# Side-chain swaps in a nanobody against an OmpA/MotB family protein

The surface this nanobody covers lies mostly near the N-terminus of its target, an OmpA/MotB family protein from Alcaligenaceae. It comprises a β-strand and neighbouring helical segments, with hydrophobic and charged side chains close together.

Target sequence: MSFRISNEILFPSGQADLALTGSDVLDRLANVLARNPYPLSIEGHTDIIPIQNDRFASNWELATARATSVVRYLSRHGIASDRMRAVGYAHTRPLTTNDTPQGRSTNRRVELIMDIPPAR

Starting nanobody: QVQLQESGGGLVQAGGSLRLSCAASGRTFSINLMGWFRQAPGKEREFVAAVIWSDGTTYNADSVKGRFTISRDNAKNTVSLQMNSLKPEDTAVYYCAALALPEGSPRFDSYWGQGTQVTVSS

This is the structural model for those sequences.
């Protein structure tokens, strides 16, 4: 089971603190995720445009801080901390082209991935 | 398989009003948020308003607070945006968005409409 959530839903522009809409989404996800013990990878992604602000040195720091914000929120809302990891991929794992505004919007996301062992 | 269809865009004079509508076809709103984003030429898409489907809680961007009202119709799976006191700065393509789980799918995903143009002339 995986979740792809637009950064625009989760965070204000250029920030890693959750927007109120993002917190509400994560509250509802926590109820679903609490139903099983499987490991969770929370993975931050950006588009190719380098962040230009004083808070973050690069898209790596932004992506990782956003993943960390999600982990911390889920932990406070009933998800065991030892199930989770926070990962920042920055722009390196695009879903589609970075050449258009729509493509960049699609690439700006957080993925929550439940790590189910491979079938043998 | 959640499909979003916007309607209600058009050309309006400054100070006027428009009502946008978005109908979702398909199922699953267990984590559903529906809302509106807009994109002006040469700018990034920005948040406008959203409603939490389960309890009706609404959120508005500061730039539209007091002028735009989002509402929902659960029976029709429809979200609407009443836009009053429109300004030329509100000119943009307005996109309906949803966060939803399709019935039978293991993946919650973000869904986007095709967009509807709103043009506010001075």
């Amino acid at each position: 089971m995986s979740f792809r959530i637009s950064n625009e839903i989760l965070f204000p522009s250029g920030q890693a603190d959750l927007a109120l809409t993002g917190s509400d989404v994560l509250d509802r996800l926590a109820n679903v995720l609490a139903r099983n013990p499987y490991p969770l990878s929370i993975e931050g992604h950006t588009d190719i445009i380098p962040i230009q602000n004083d808070r973050f040195a690069s898209n790596w720091e932004l992506a990782t801080a956003r993943a960390t914000s999600v982990v911390r929120y889920l932990s406070r809302h009933g998800i065991a901390s030892d199930r989770m990891r926070a990962v920042g991929y920055a722009h390196t794992r695009p879903l589609t082209t970075n050449d258009t505004p729509q493509g960049r919007s699609t690439n700006r996301r957080v993925e929550l991935i439940m790590d189910i062992p491979p079938a043998r | 398989q959640v499909q979003l269809q916007e309607s209600g865009g058009g050309l309006v004079q400054a100070g006027g009003s428009l009502r946008l509508s978005c109908a979702a076809s398909g199922r699953t709103f267990s984590i559903n948020l529906m809302g509106w984003f807009r994109q002006a030429p040469g700018k990034e898409r920005e948040f406008v308003a959203a409603v939490i489907w389960s309890d009706g809680t609404t959120y508005n961007a500061d730039s539209v607070k007091g002028r735009f009202t989002i509402s929902r119709d659960n029976a029709k799976n429809t979200v609407s945006l009443q836009m009053n006191s429109l300004k030329p700065e509100d000119t943009a393509v307005y996109y309906c968005a949803a966060l939803a789980l399709p019935e039978g799918s293991p993946r919650f995903d973000s869904y986007w409409g095709q967009g509807t143009q709103v043009t506010v002339s001075s």

Residues are numbered sequentially along each chain, without an antibody numbering scheme. In the starting design, CDR3 runs along the target's strand from Ser2 to Ser6, CDR2 meets the helix bearing Asp24 and Arg28, and framework residues cover the target's Glu8 and Ile9.

All structures and binding effects here are computational judgements of a modelled interface, and none is measured. Each trial makes one swap in the reference, the best design up to that point.

## Trial 1: I52G

Were the binder to take on I52G, the predicted result would be a loss of binding. Its Ile52, in CDR2, rests against the target's Asp24 and Arg28, and with glycine the complex cannot be modelled reliably. Removing the side chain probably leaves a gap and loosens the loop.

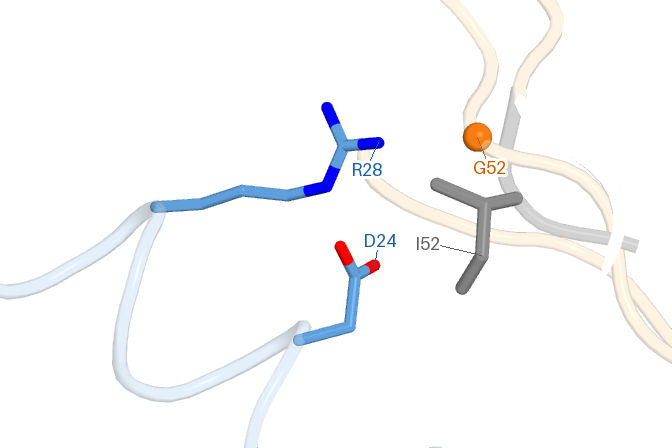
I52G beside the target's Asp24 and Arg28, with the old side chain in gray, the new in orange and target residues in blue. Each close-up shows one of several predicted models, with close polar atoms joined by dashes; only those that persist from model to model count as bonds in the text.

## Trial 2: L99Y

The expected effect of L99Y on affinity is strongly detrimental. The binder's Leu99, in CDR3, makes hydrophobic contact with the target's Ile5 and Val25. The tyrosine variant has no dependable placement, which suggests that a rigid, hydroxyl-bearing ring fits this patch poorly.

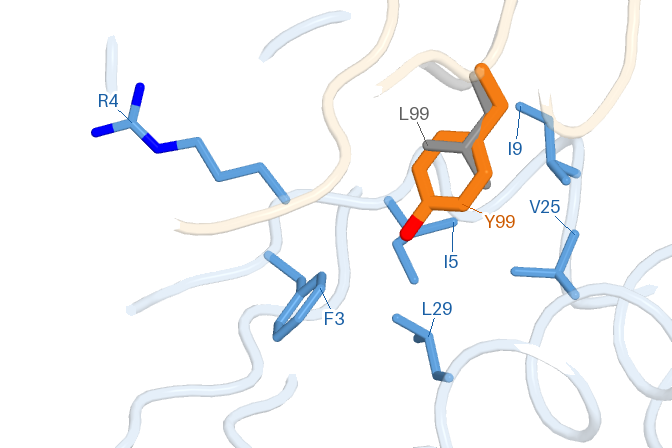
L99Y laid onto the reference's pose, with the target's Phe3, Ile5, Ile9 and Val25.

## Trial 3: F108V

As far as predicted binding goes, F108V is highly beneficial. In the binder's CDR3, valine keeps phenylalanine's backbone hydrogen bonds to the target's Ser2 and Arg4 and its contact with Phe3. Elsewhere, the binder's Glu44 gains a hydrogen bond to the target's Ser13.

The unchanged local contacts do not explain so large a gain. One possibility is that valine, being compact and β-branched, favours the extended backbone needed for strand pairing. This variant becomes the reference.

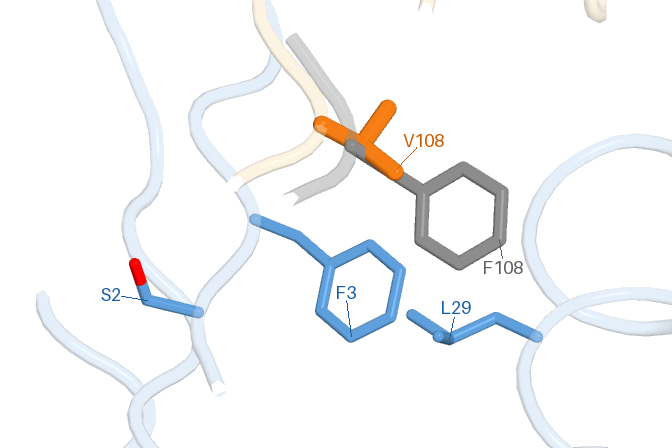
F108V with the target's Ser2, Phe3 and Leu29.

## Trial 4: L99W

Swap in L99W and the nanobody is predicted to end up a much weaker binder. Tryptophan replaces the leucine touching the target's Ile5 and Val25, and the binding geometry becomes uncertain. Since tyrosine behaves similarly, the space probably cannot accommodate a large aromatic ring.

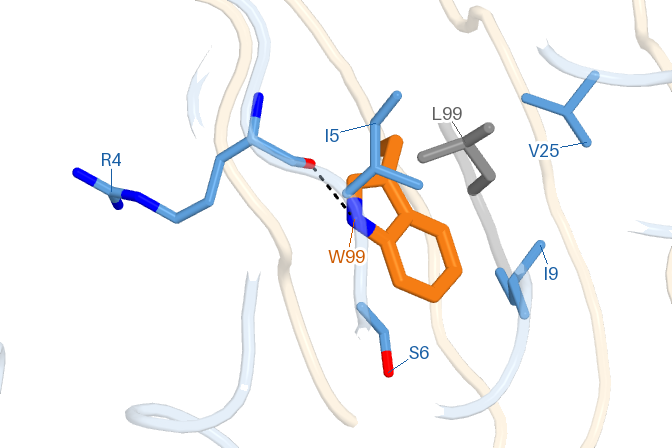
L99W with the target's Ile5, Ile9 and Val25.

## Trial 5: S54D

For binding to the target, S54D is computed to be beneficial. The binder's Ser54, in CDR2, hydrogen-bonds to the target's Arg28, whereas aspartate forms a salt bridge with it. The binder's Asp55 already pairs with this arginine, and the added negative charge plausibly strengthens the attraction. The reference now carries F108V and S54D.

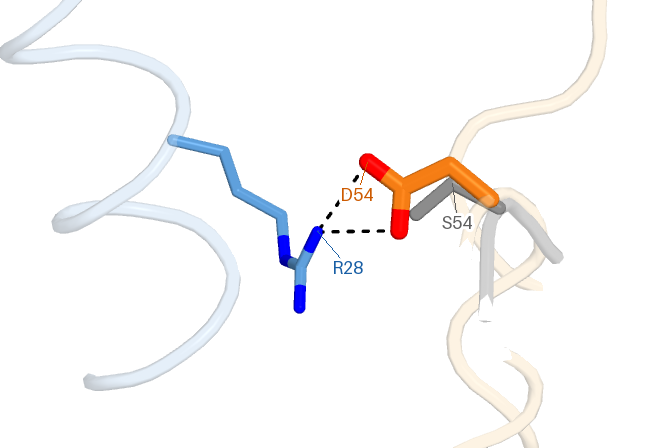
S54D with the target's Arg28.

## Trial 6: A50T

With A50T, the predicted result is essentially no change in binding. Ala50, in the binder's CDR2, only grazes the target's Thr21, while threonine sits against it and adds a hydrogen bond. However, the binder's Phe47 loses contact with Thr21, so gain and loss may cancel. The swap is not kept.

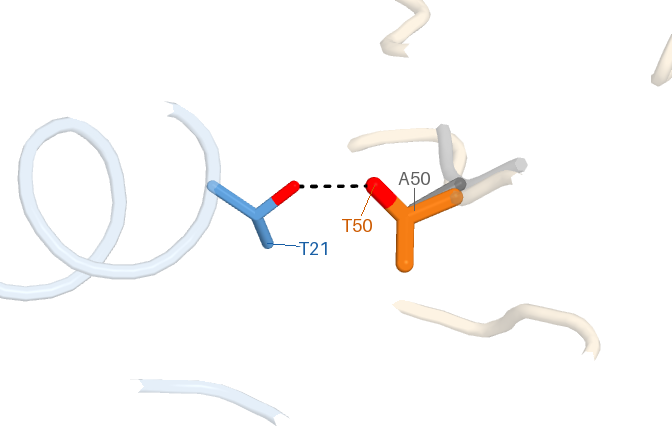
A50T with the target's Thr21.

## Trial 7: V108M

The computed effect of V108M on affinity is detrimental. Like valine, methionine bonds through its backbone to the target's Ser2 and Arg4 and touches Phe3. The contacts therefore leave the loss unexplained, although a flexible side chain without β-branching may support the strand less well.

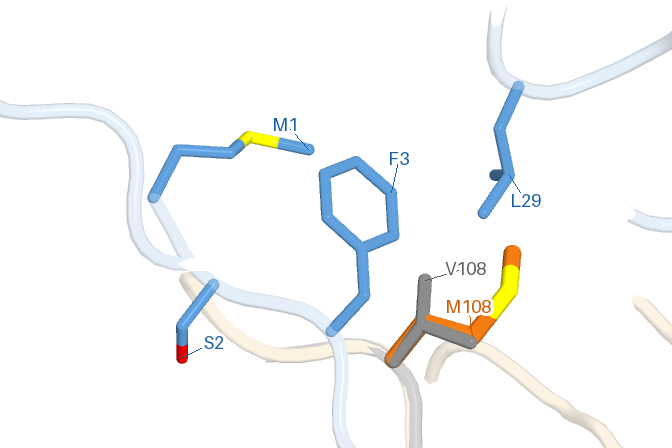
V108M with the target's Met1, Ser2, Phe3 and Leu29.

## Trial 8: R107N

As far as modelled binding goes, R107N is severely detrimental. The binder's Arg107, in CDR3, lies against the target's Ser2 and Arg4, despite sharing the latter's charge. Asparagine removes that repulsion and hydrogen-bonds to Ser2, but gives up the packing.

Other contacts also disappear: the binder's Pro106 loses its backbone bond to Ser2, Asp109 its salt bridge to Arg4, and Leu33 its contact with Ile9. The long arginine may thus help to seat the whole loop.

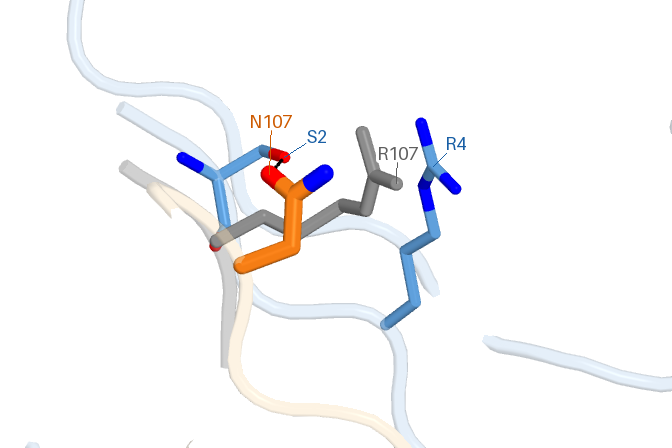
R107N with the target's Ser2 and Arg4.

## Trial 9: D55Y

Swap in D55Y and the expected result is a far weaker binder. Asp55, in the binder's CDR2, forms a salt bridge with the target's Arg28, whereas tyrosine merely leans against it. Aromatic contact appears to be a poor substitute for charge pairing here.

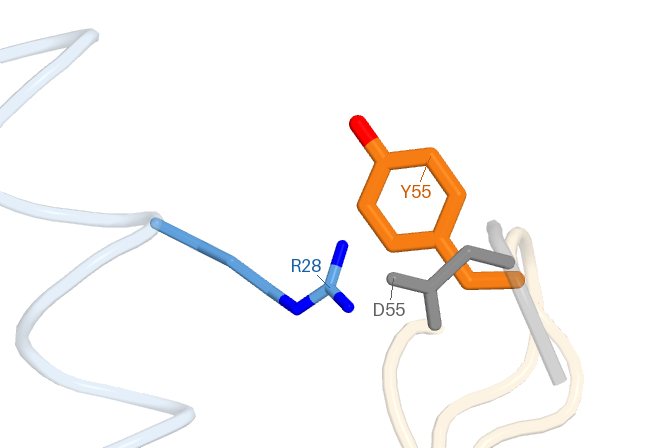
D55Y with the target's Arg28.

## Trial 10: L33F

For binding to the target, L33F is predicted to be roughly neutral. Leu33, in the binder's CDR1, touches the target's Ile9, and phenylalanine also reaches Thr21 and Val25. The binder's Asp54 gains packing against Arg28, but its Leu99 loses Val25. The ring seems to redistribute contact without improving the fit, and the reference keeps leucine.

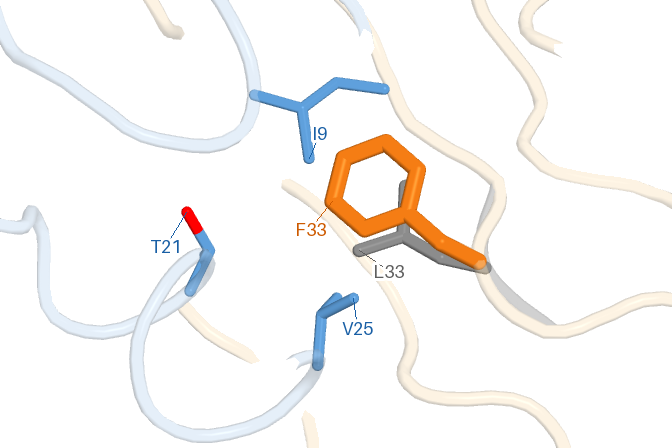
L33F with the target's Ile9, Thr21 and Val25.

## Trial 11: D54W

Were the binder to adopt D54W, a large loss of binding would be expected. The swap removes the carboxylate that pairs with the target's Arg28, and no trustworthy arrangement of the complex emerges. Because uncharged serine is tolerated here, tryptophan's bulk probably adds to the cost of losing the charge.

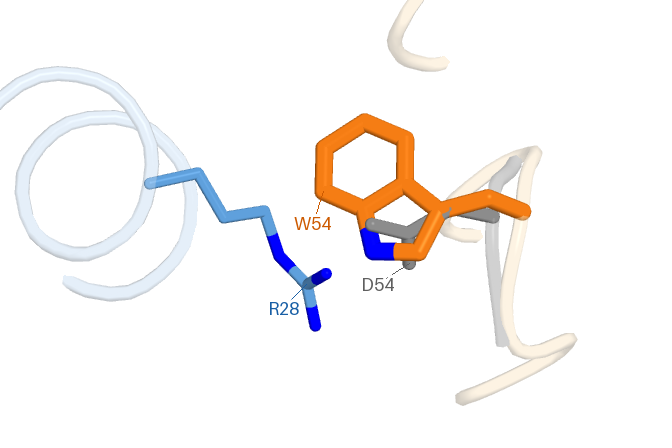
D54W laid onto the reference's pose, with the target's Arg28.

## Trial 12: D55N

The predicted effect of D55N on affinity is detrimental. Asparagine is close to aspartate in size but neutral, and the salt bridge to the target's Arg28 dwindles to a glancing contact. Together with the tyrosine result, this points to the importance of negative charge at binder position 55.

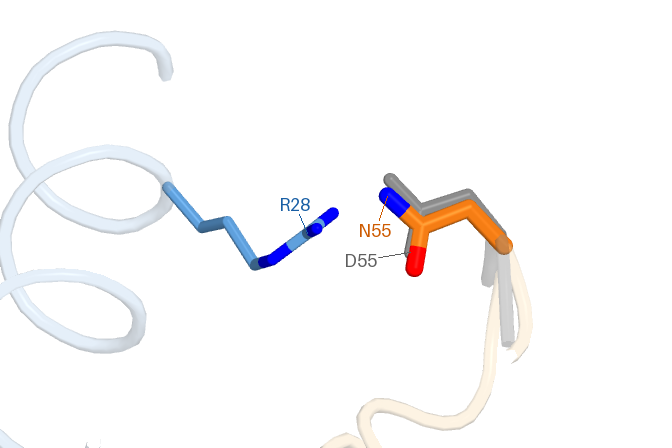
D55N with the target's Arg28.

## Trial 13: D109T

As far as computed binding goes, D109T is strongly detrimental. In the reference, Asp109 of CDR3 lies against the target's Arg4 and forms a salt bridge with it. With threonine, the binder's position is poorly defined. The carboxylate probably both anchors Arg4 and offsets the charge of the binder's adjacent Arg107.

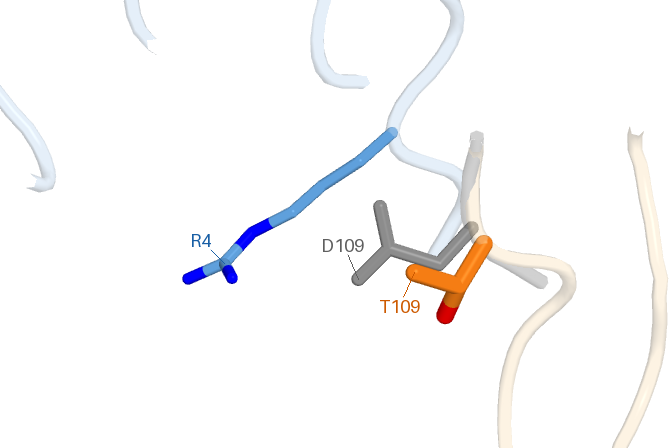
D109T laid onto the reference's pose, with the target's Arg4.

## Trial 14: S110A

Swap in S110A and the design is modelled as a much weaker binder. Its Ser110, in CDR3, pairs backbone to backbone with the target's Arg4, touches Ser6 and makes side-chain hydrogen bonds to the backbone of both. Alanine lacks only the hydroxyl, yet yields no reliable model of the complex. That group probably secures this end of the paired strand.

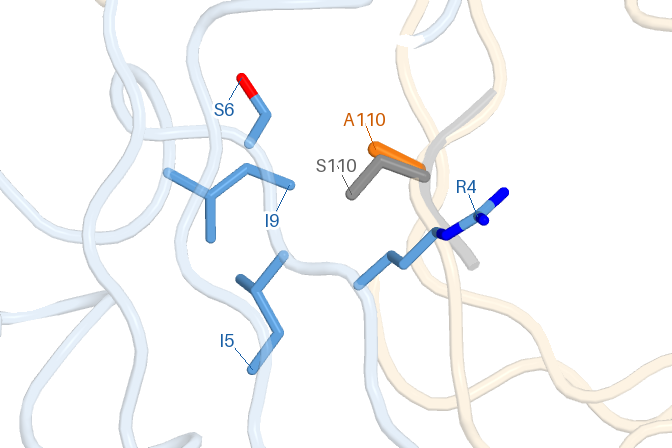
S110A laid onto the reference's pose, with the target's Arg4, Ile5, Ser6 and Ile9.

## Trial 15: V108H

For binding to the target, V108H is expected to be highly detrimental. Histidine retains valine's backbone bonds to the target's Ser2 and Arg4 and its contact with Phe3, so the contacts offer no explanation. A polar ring may be ill suited to this hydrophobic neighbour and may support the strand less well.

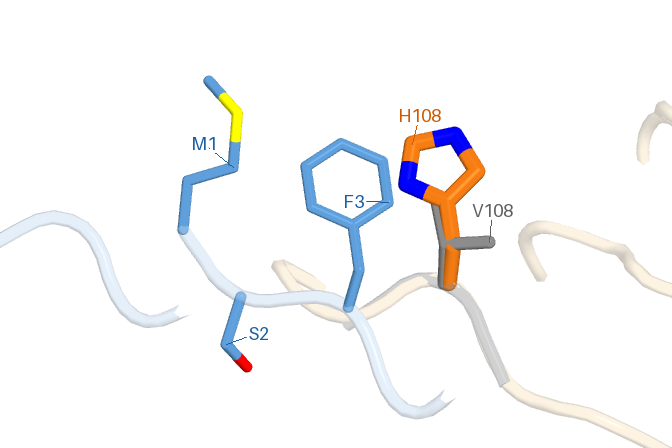
V108H with the target's Met1, Ser2 and Phe3.

## Trial 16: V108K

Were the binder to take on V108K, predicted binding would fall sharply. Lysine still touches the target's Phe3 and bonds to the Arg4 backbone, but the backbone bond to Ser2 is lost. So is the salt bridge from the binder's framework Arg45 to the target's Glu8. A long, charged side chain may disturb the strand pairing and shift the binder.

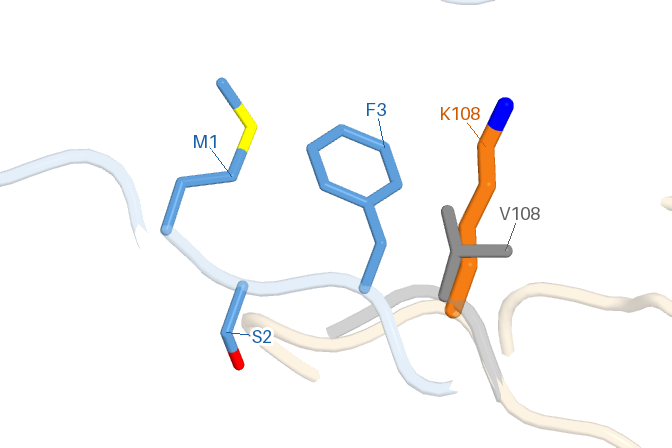
V108K with the target's Met1, Ser2 and Phe3.

## Trial 17: R107Y

The modelled effect of R107Y on affinity is detrimental. Tyrosine preserves contact with the target's Ser2 and Arg4 and removes the like-charge pairing, so the contacts do not account for the loss. It costs less than asparagine, consistent with a need for a side chain large enough to cover these residues.

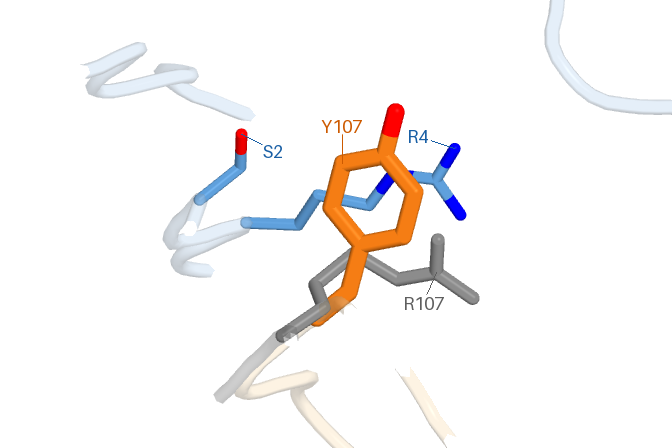
R107Y with the target's Ser2 and Arg4.

## The resulting design

The best design carries F108V and S54D. Its predicted binding is far better than that of the starting nanobody, and its interface is modelled with confidence.

Final nanobody: QVQLQESGGGLVQAGGSLRLSCAASGRTFSINLMGWFRQAPGKEREFVAAVIWDDGTTYNADSVKGRFTISRDNAKNTVSLQMNSLKPEDTAVYYCAALALPEGSPRVDSYWGQGTQVTVSS

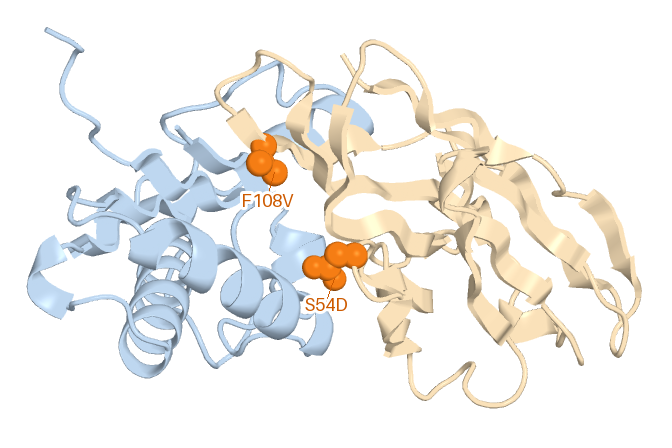
The whole complex, with the target in pale blue, the binder in pale orange and the side chains that differ from the start as orange spheres.

## What the target wants from a binder

Along the target's Ser2 to Ser6 strand, the predictions favour backbone pairing by CDR3 with closely matched side chains. Binder position 108, beside Phe3, does best with compact, β-branched valine, ahead of phenylalanine, methionine, histidine and lysine. Position 109 calls for a carboxylate facing Arg4, and position 110 for the serine hydroxyl. Arginine is preferred at 107 despite the like charge nearby.

At the target's Arg28, the predictions favour aspartates at binder positions 54 and 55, with isoleucine filling the space at 52. Bulky aromatics at 54 or 55, a neutral amide at 55 and glycine at 52 are best avoided.

The target's Ile5 and Val25 suit leucine at binder position 99, where large rings are disfavoured. Enlarging positions 33 or 50 brings no predicted gain, apparently because the new contacts displace existing ones. The binder's Phe37, Arg45 and Trp112 around the target's Glu8, and its Phe47 and Tyr59 near Thr21, also form part of the modelled interface, but their preferences remain untested.